Biochemist: Which surface does this 92-residue minibinder cover? Its target is a LysR substrate-binding domain-containing protein from Eubacteriales.

Target: MWQVGVWEPEEPVSPLLVELAEGAGCLIRACCAPHPTWNTPLDLLVVAPHGPRAVCLPRCRAALVPGDVAPPQCSAPPPIWVSYGCASRNTLTLSSLTAHSAAVAVQREFPHLGGGIVERQELVLPYSGPAPLPFLAQVGTALLLGLLP

Starting binder: MRRLSAEEIDNLSSEELVELFFAFLLFFHRRYGGGREEEMPRALREFLRENGIEVSEEAFERALRRMRIYWRIFRHQIRRIIEEIEEEERRQ

Folding the sequences together gives this model.
Amino acid sequence: MWQVGVWEPEEPVSPLLVELAEGAGCLIRACCAPHPTWNTPLDLLVVAPHGPRAVCLPRCRAALVPGDVAPPQCSAPPPIWVSYGCASRNTLTLSSLTAHSAAVAVQREFPHLGGGIVERQELVLPYSGPAPLPFLAQVGTALLLGLLP
Amino acid sequence: MRRLSAEEIDNLSSEELVELFFAFLLFFHRRYGGGREEEMPRALREFLRENGIEVSEEAFERALRRMRIYWRIFRHQIRRIIEEIEEEERRQ
């Protein structure tokens, strides 16, 4: 069972991940504190939009981080590091929105935790309701868990 | 919805797949009352038959797998989208 930490001091993402966790056999552990403590290493750390200003990240195999601002400081980044946001330099960004769908651009390939590769592509996905950045965090989590092609 | 061969389903764009997915999920919600995931194979066969869509068993299994994945990941968004569509229909 994969350990997924969600660091969400300002804007929650973990509610969007509950049904995904049921399908993927992972445990979601949310933290709202500026200095989060997880008792065990994480497989995936998800840093929510407007994320923490703390300088220390927990030990993890993969991190999904906001990339529109300076990233959280990390002296030993995990082997899998994926950024998301509106800026074009991010690995994951939105290329378009319609009333009921969004096109998410994967701008470079990256490995996922299941051992495969998420390829450079554009995914058209159902979209309604969450703001764009929490949605990108949801999609990035699904990709890193190997749940999307 | 047009008639689609298995080859045509395999060659659908992302936009076309999402449109087919939404049409199926609306059918599933309305006919199966929000439906349990285990009913999804039967519902998808019924949906395809009613829309005159013919697919190979391989194409069916691929479509089913895609529908299950989208359902599991995006249930929150899907539920809200369906509510919005039904509200719009009531206003007309």

Structural biologist: The binder's second and fourth helices cover a target strand around V124 to P126, the neighboring loops, and helical surface around E19 and Q138. All structures and outcomes here are computed, and none is supported by experiment.

Biochemist: What does the first step, F21P in the binder's second helix, do?

Structural biologist: It is predicted to weaken binding. F21 rests against target P126, whereas proline finds no lasting contact and may also distort the helix.

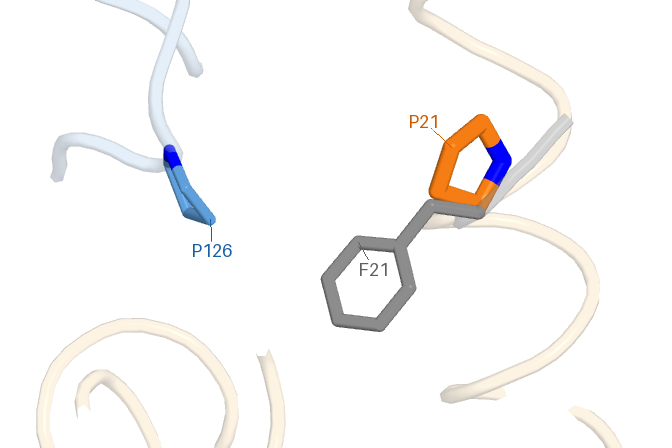
F21P near target P126, with the old side chain gray, the new one orange and target residues blue. Dashes in these pictures mark polar contacts in a single prediction; only those that persist from model to model count as bonds in the text.

Biochemist: And R75H, in the fourth helix?

Structural biologist: Computed binding goes down. Histidine still touches target E19 and adds a hydrogen bond to it, but binder E84 loses its bond to target S128. A usually neutral histidine may suit that acidic neighbor less than arginine does.

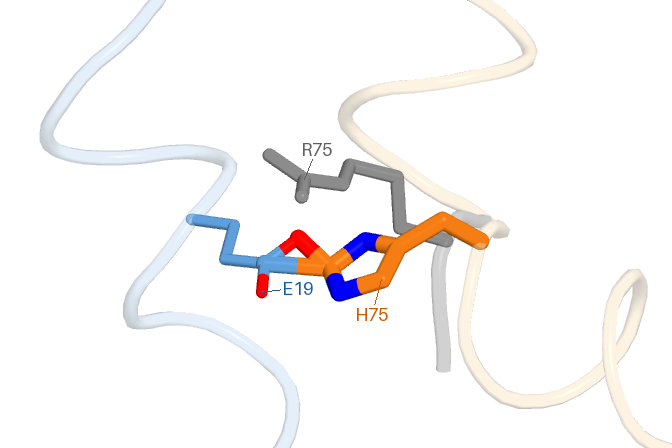
R75H beside target E19.

Biochemist: What about Q77L, two residues along?

Structural biologist: The calculation disfavors it. Q77 hydrogen-bonds to target Q138, which leucine's side chain cannot do. The variant has no reliable placement, so its new contacts are unknown.

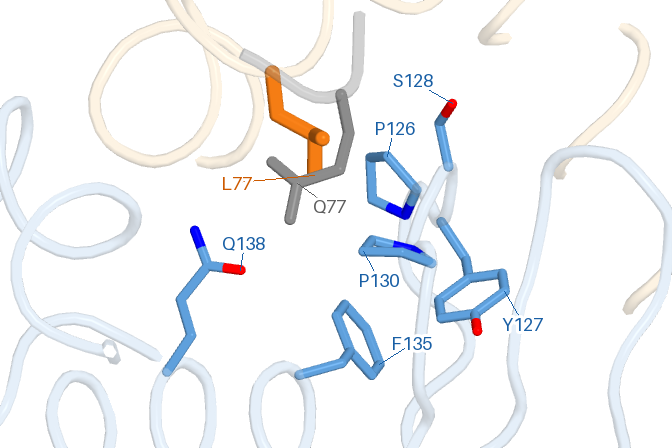
Q77L with target P126, Y127, S128 and Q138.

Biochemist: How does I69S, earlier in that helix, fare?

Structural biologist: It is predicted to strengthen binding and is carried forward. Isoleucine lies against target L147, while serine hydrogen-bonds to that residue's backbone. Binder S14 also gains a bond to the backbone of target V124, so either bond may contribute.

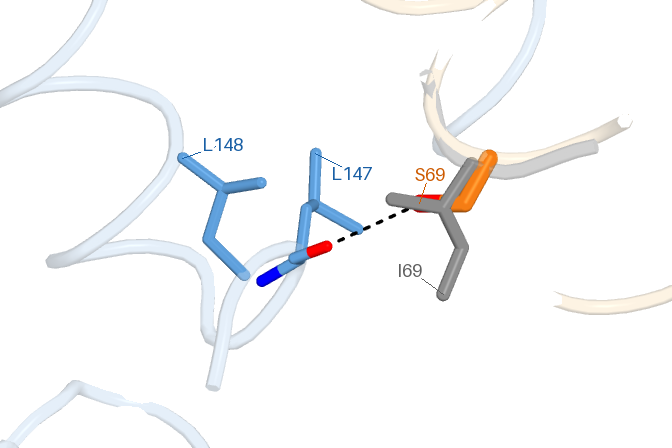
I69S beside target L147 and L148.

Biochemist: With S69 in place, what does F74E in the fourth helix do?

Structural biologist: Computed binding falls sharply. F74 nestles among target L125, P126, F135 and Q138. Burying a charge in this largely nonpolar patch is probably costly, though the variant cannot be placed with confidence.

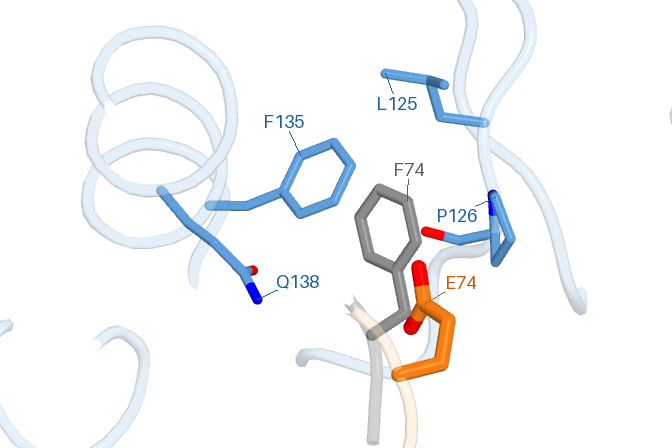
F74E laid onto the earlier design's pose, with target L125, P126, F135 and Q138.

Biochemist: And V18A, in the second helix?

Structural biologist: It is expected to reduce affinity. Valine spans target V124, L125 and P126, but alanine reaches only V124, apparently too short to cover the strand. Binder F22 and I85 also lose touch with target H100.

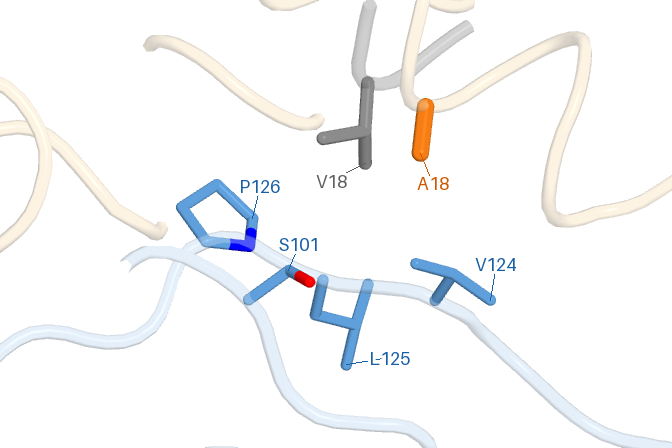
V18A with target S101, V124, L125 and P126.

Biochemist: What happens with F74H?

Structural biologist: It is strongly disfavored by the calculation, with no dependable bound arrangement. Histidine keeps a ring but is smaller and more polar, suggesting that the patch around target L125 and F135 needs more than aromatic character.

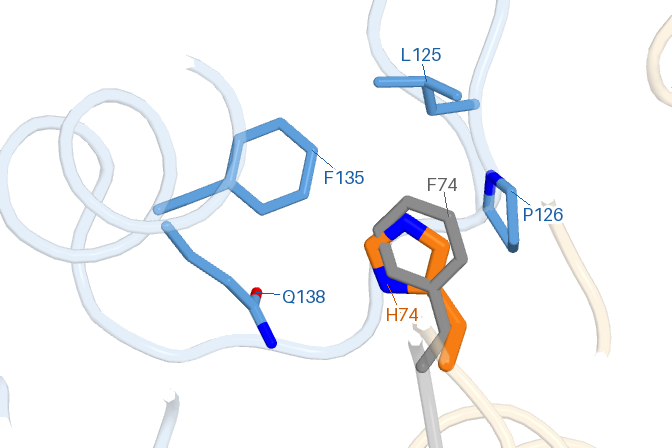
F74H among target L125, P126, F135 and Q138.

Biochemist: How about R66K, in the fourth helix?

Structural biologist: Computed binding goes up, so K66 joins S69 in the best design so far. Arginine has no persistent partner, while lysine lies against target P149, as binder L17 and Y70 now do. F74 also reaches target L148. Closer packing around the target's tail seems to outweigh the loss of S69's hydrogen bond.

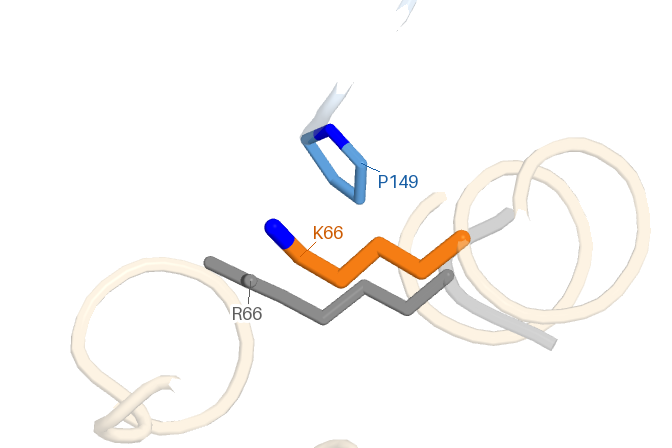
R66K beside target P149.

Biochemist: What does I73M do, two turns along?

Structural biologist: It is predicted to weaken binding greatly. Methionine keeps the backbone bond to target Q138 and most of isoleucine's neighbors, trading L147 for packing against Q138 and V139. However, binder F74 loses target L125 and L148, and binder L17 loses P149. The longer side chain may unsettle the surrounding fit.

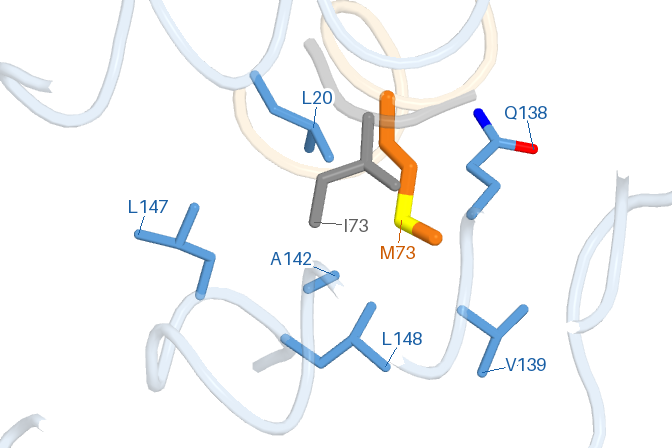
I73M with target L20, Q138, V139, A142, L147 and L148.

Biochemist: And Q77A?

Structural biologist: Expected affinity drops. Here glutamine hydrogen-bonds to target Q138 and the backbone of G129. Alanine only leans on target Y127 and S128, so the missing bonds are a plausible cause.

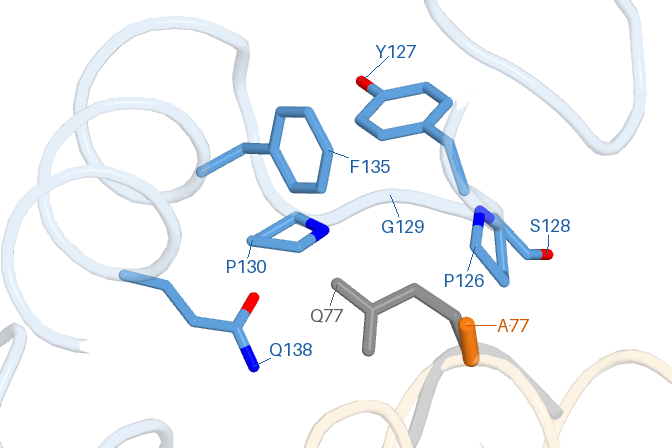
Q77A with target Y127, S128, G129 and Q138.

Biochemist: What comes of H76G+R80G+I85L, all in the fourth helix?

Structural biologist: Together they are expected to enhance affinity, and all three are kept. L85 reaches target H100, where I85 has no stable contact. The glycines give up H76's contact with target L16 and R80's hydrogen bond to the backbone of target S128. Binder Q77 now bonds to that backbone instead of G129's, and F22 gains target S101. No single mutation can be given the credit.

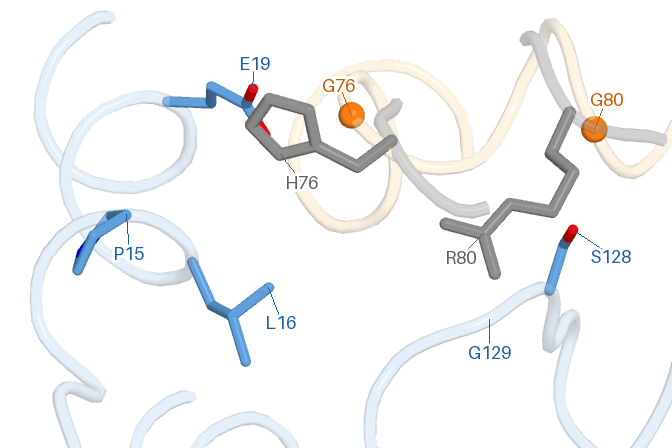
R80G and H76G with target L16, E19, S128 and G129.

Biochemist: On that background, how does the binder fare with L20I+R75K+I78A?

Structural biologist: The combination is disfavored by the calculation. Lysine touches target E19 as arginine does, and binder positions 20 and 78, in the second and fourth helices, lack regular target contacts before and after. Binder Y70 loses target L125 and L148, perhaps through altered packing within the binder.

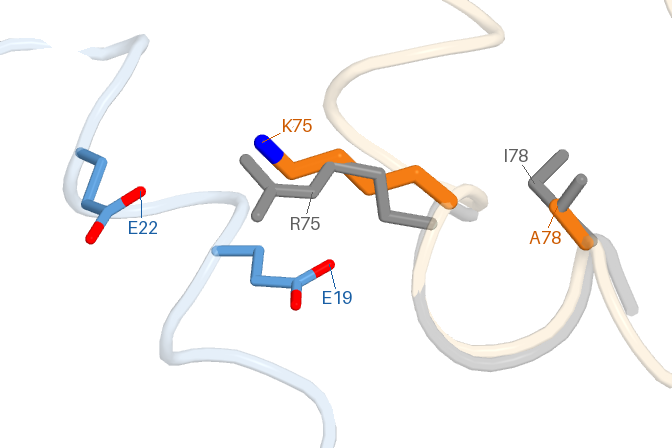
R75K and I78A with target E19 and E22.

Biochemist: And L17Y+K66M+E88Q, across the same two helices?

Structural biologist: Computed binding goes down steeply. M66 still meets target P149, but tyrosine loses L17's contact there, and binder S69 and Y70 let go of it too. Q88 only grazes target H100, to which E88 hydrogen-bonds. Both ends of the interface suffer, and the mutations' shares cannot be separated.

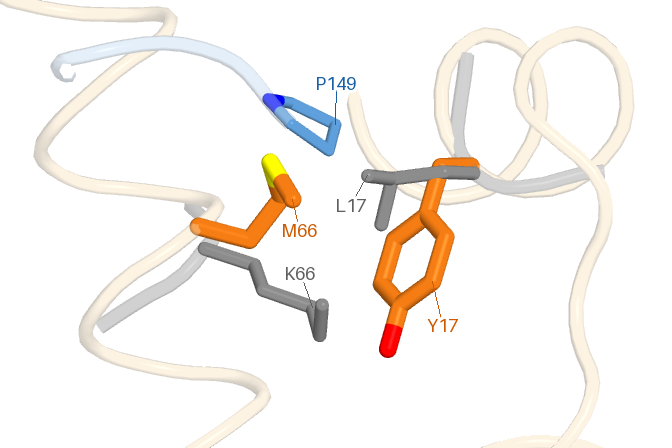
K66M and L17Y near target P149.

Biochemist: What does Q77A do in the present best design so far?

Structural biologist: Predicted binding is about unchanged, and Q77 stays. Alanine gives up hydrogen bonds to target S128 and Q138 but still touches S128, while binder I81 gains target H100. That might compensate, though the contacts don't settle why this mutation costs less than before.

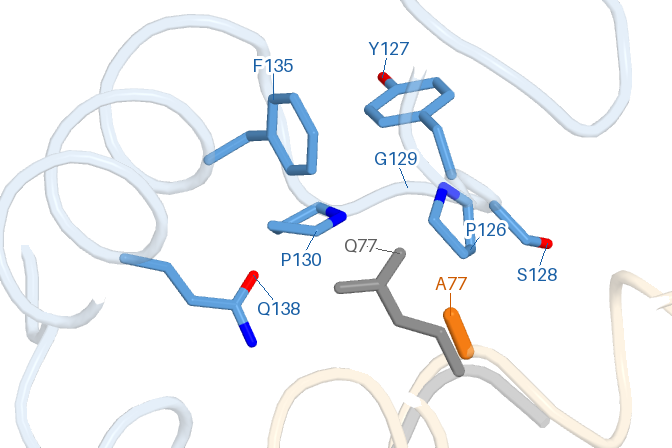
Q77A with target S128, P130, F135 and Q138.

Biochemist: And R75K alone?

Structural biologist: Computed binding holds roughly level, so R75 remains. Both positive side chains lie against target E19. This points to L20I, I78A or the combination as the trouble in the earlier step containing R75K.

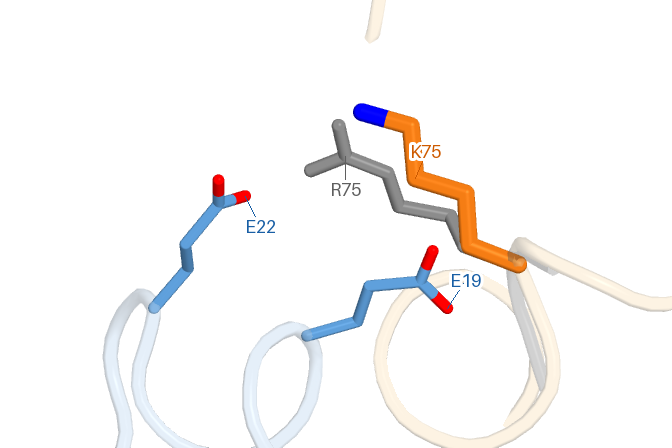
R75K beside target E19 and E22.

Biochemist: What about F22N, in the second helix?

Structural biologist: It is predicted to weaken binding. The phenyl ring covers target H100, S101 and P126, while asparagine merely brushes H100. A small polar group probably leaves too much of this surface uncovered.

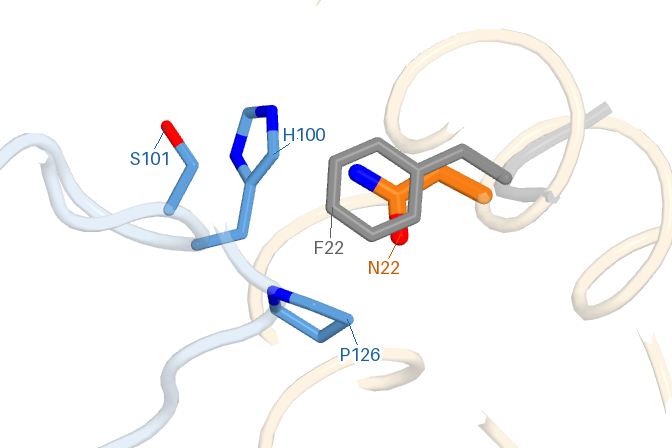
F22N with target H100, S101 and P126.

Biochemist: How does S14A, two turns earlier, come out?

Structural biologist: It is expected to reduce affinity greatly. Serine sits against target L123 and V124 and hydrogen-bonds to V124's backbone. Alanine lacks the hydroxyl and just skims target Q121 and L123, while binder V18 and Y70 lose P126. That bond may hold the helix in register with the strand.

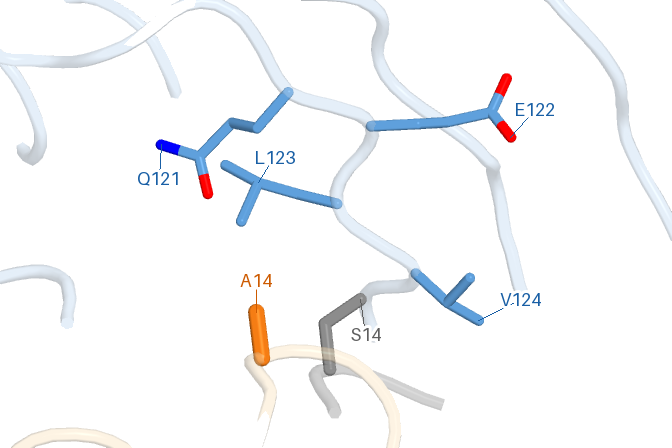
S14A with target Q121, E122, L123 and V124.

Biochemist: And K66M+F74V+E84K, along the fourth helix?

Structural biologist: The calculation disfavors it heavily. Valine keeps target P126 but loses F74's contacts with L125, F135, Q138 and L148. M66 retains target P149, and K84 keeps H100 but loses A99. The shrunken side chain at 74 is a likely culprit given the other mutations there, but this step doesn't isolate it.

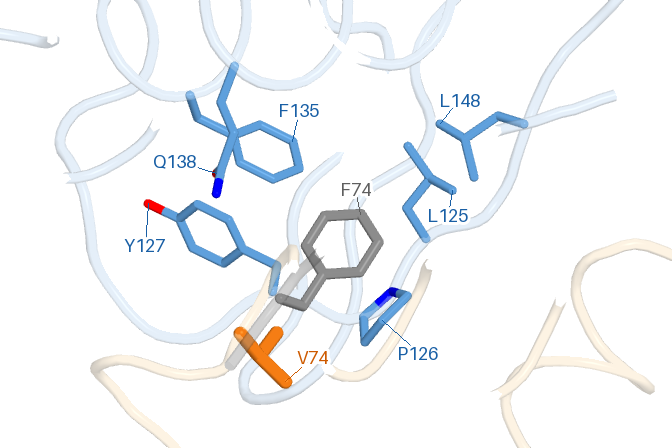
F74V with target L125, P126, F135, Q138 and L148.

Biochemist: Which design is best overall?

Structural biologist: The one carrying R66K+I69S+H76G+R80G+I85L. Its predicted binding is far better than the starting design's, and its interface is modelled with confidence.

Final binder: MRRLSAEEIDNLSSEELVELFFAFLLFFHRRYGGGREEEMPRALREFLRENGIEVSEEAFERALRKMRSYWRIFRGQIRGIIEELEEEERRQ

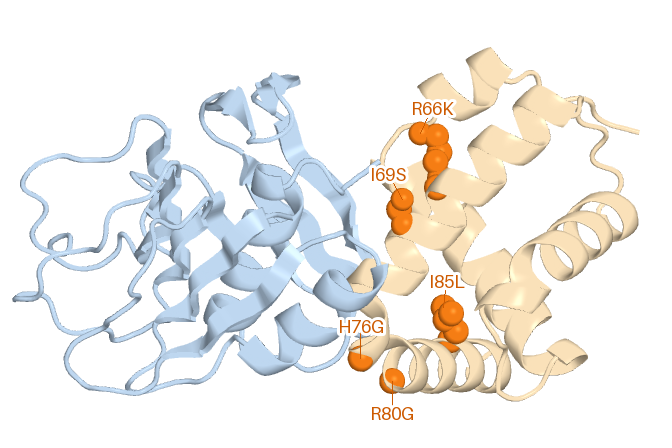
The final complex, with the target pale blue, the binder pale orange and side chains that differ from the start as orange spheres.

Biochemist: So what does this target want from a binder?

Structural biologist: The predictions favor a closely fitted hydrophobic center, with phenylalanine at binder position 74 against target L125, P126 and F135, and isoleucine at 73 against A142, L147 and L148. Along the target strand, they favor serine at 14 for its hydrogen bond, valine at 18, and phenylalanines at 21 and 22.

Toward the edges, they favor binder K66 and S69, alongside L17, near target P149, and a positive side chain at 75 beside target E19. Binder L85 and E88 meet target H100, although the evidence for both comes from combined mutations. Glutamine is the safest choice at 77, where alanine is tolerated in only one background.

The changes to avoid are a charged, polar or small residue at 74, methionine at 73, loss of the hydroxyl at 14, proline at 21, leucine at 77, and shorter side chains at 18 or 22.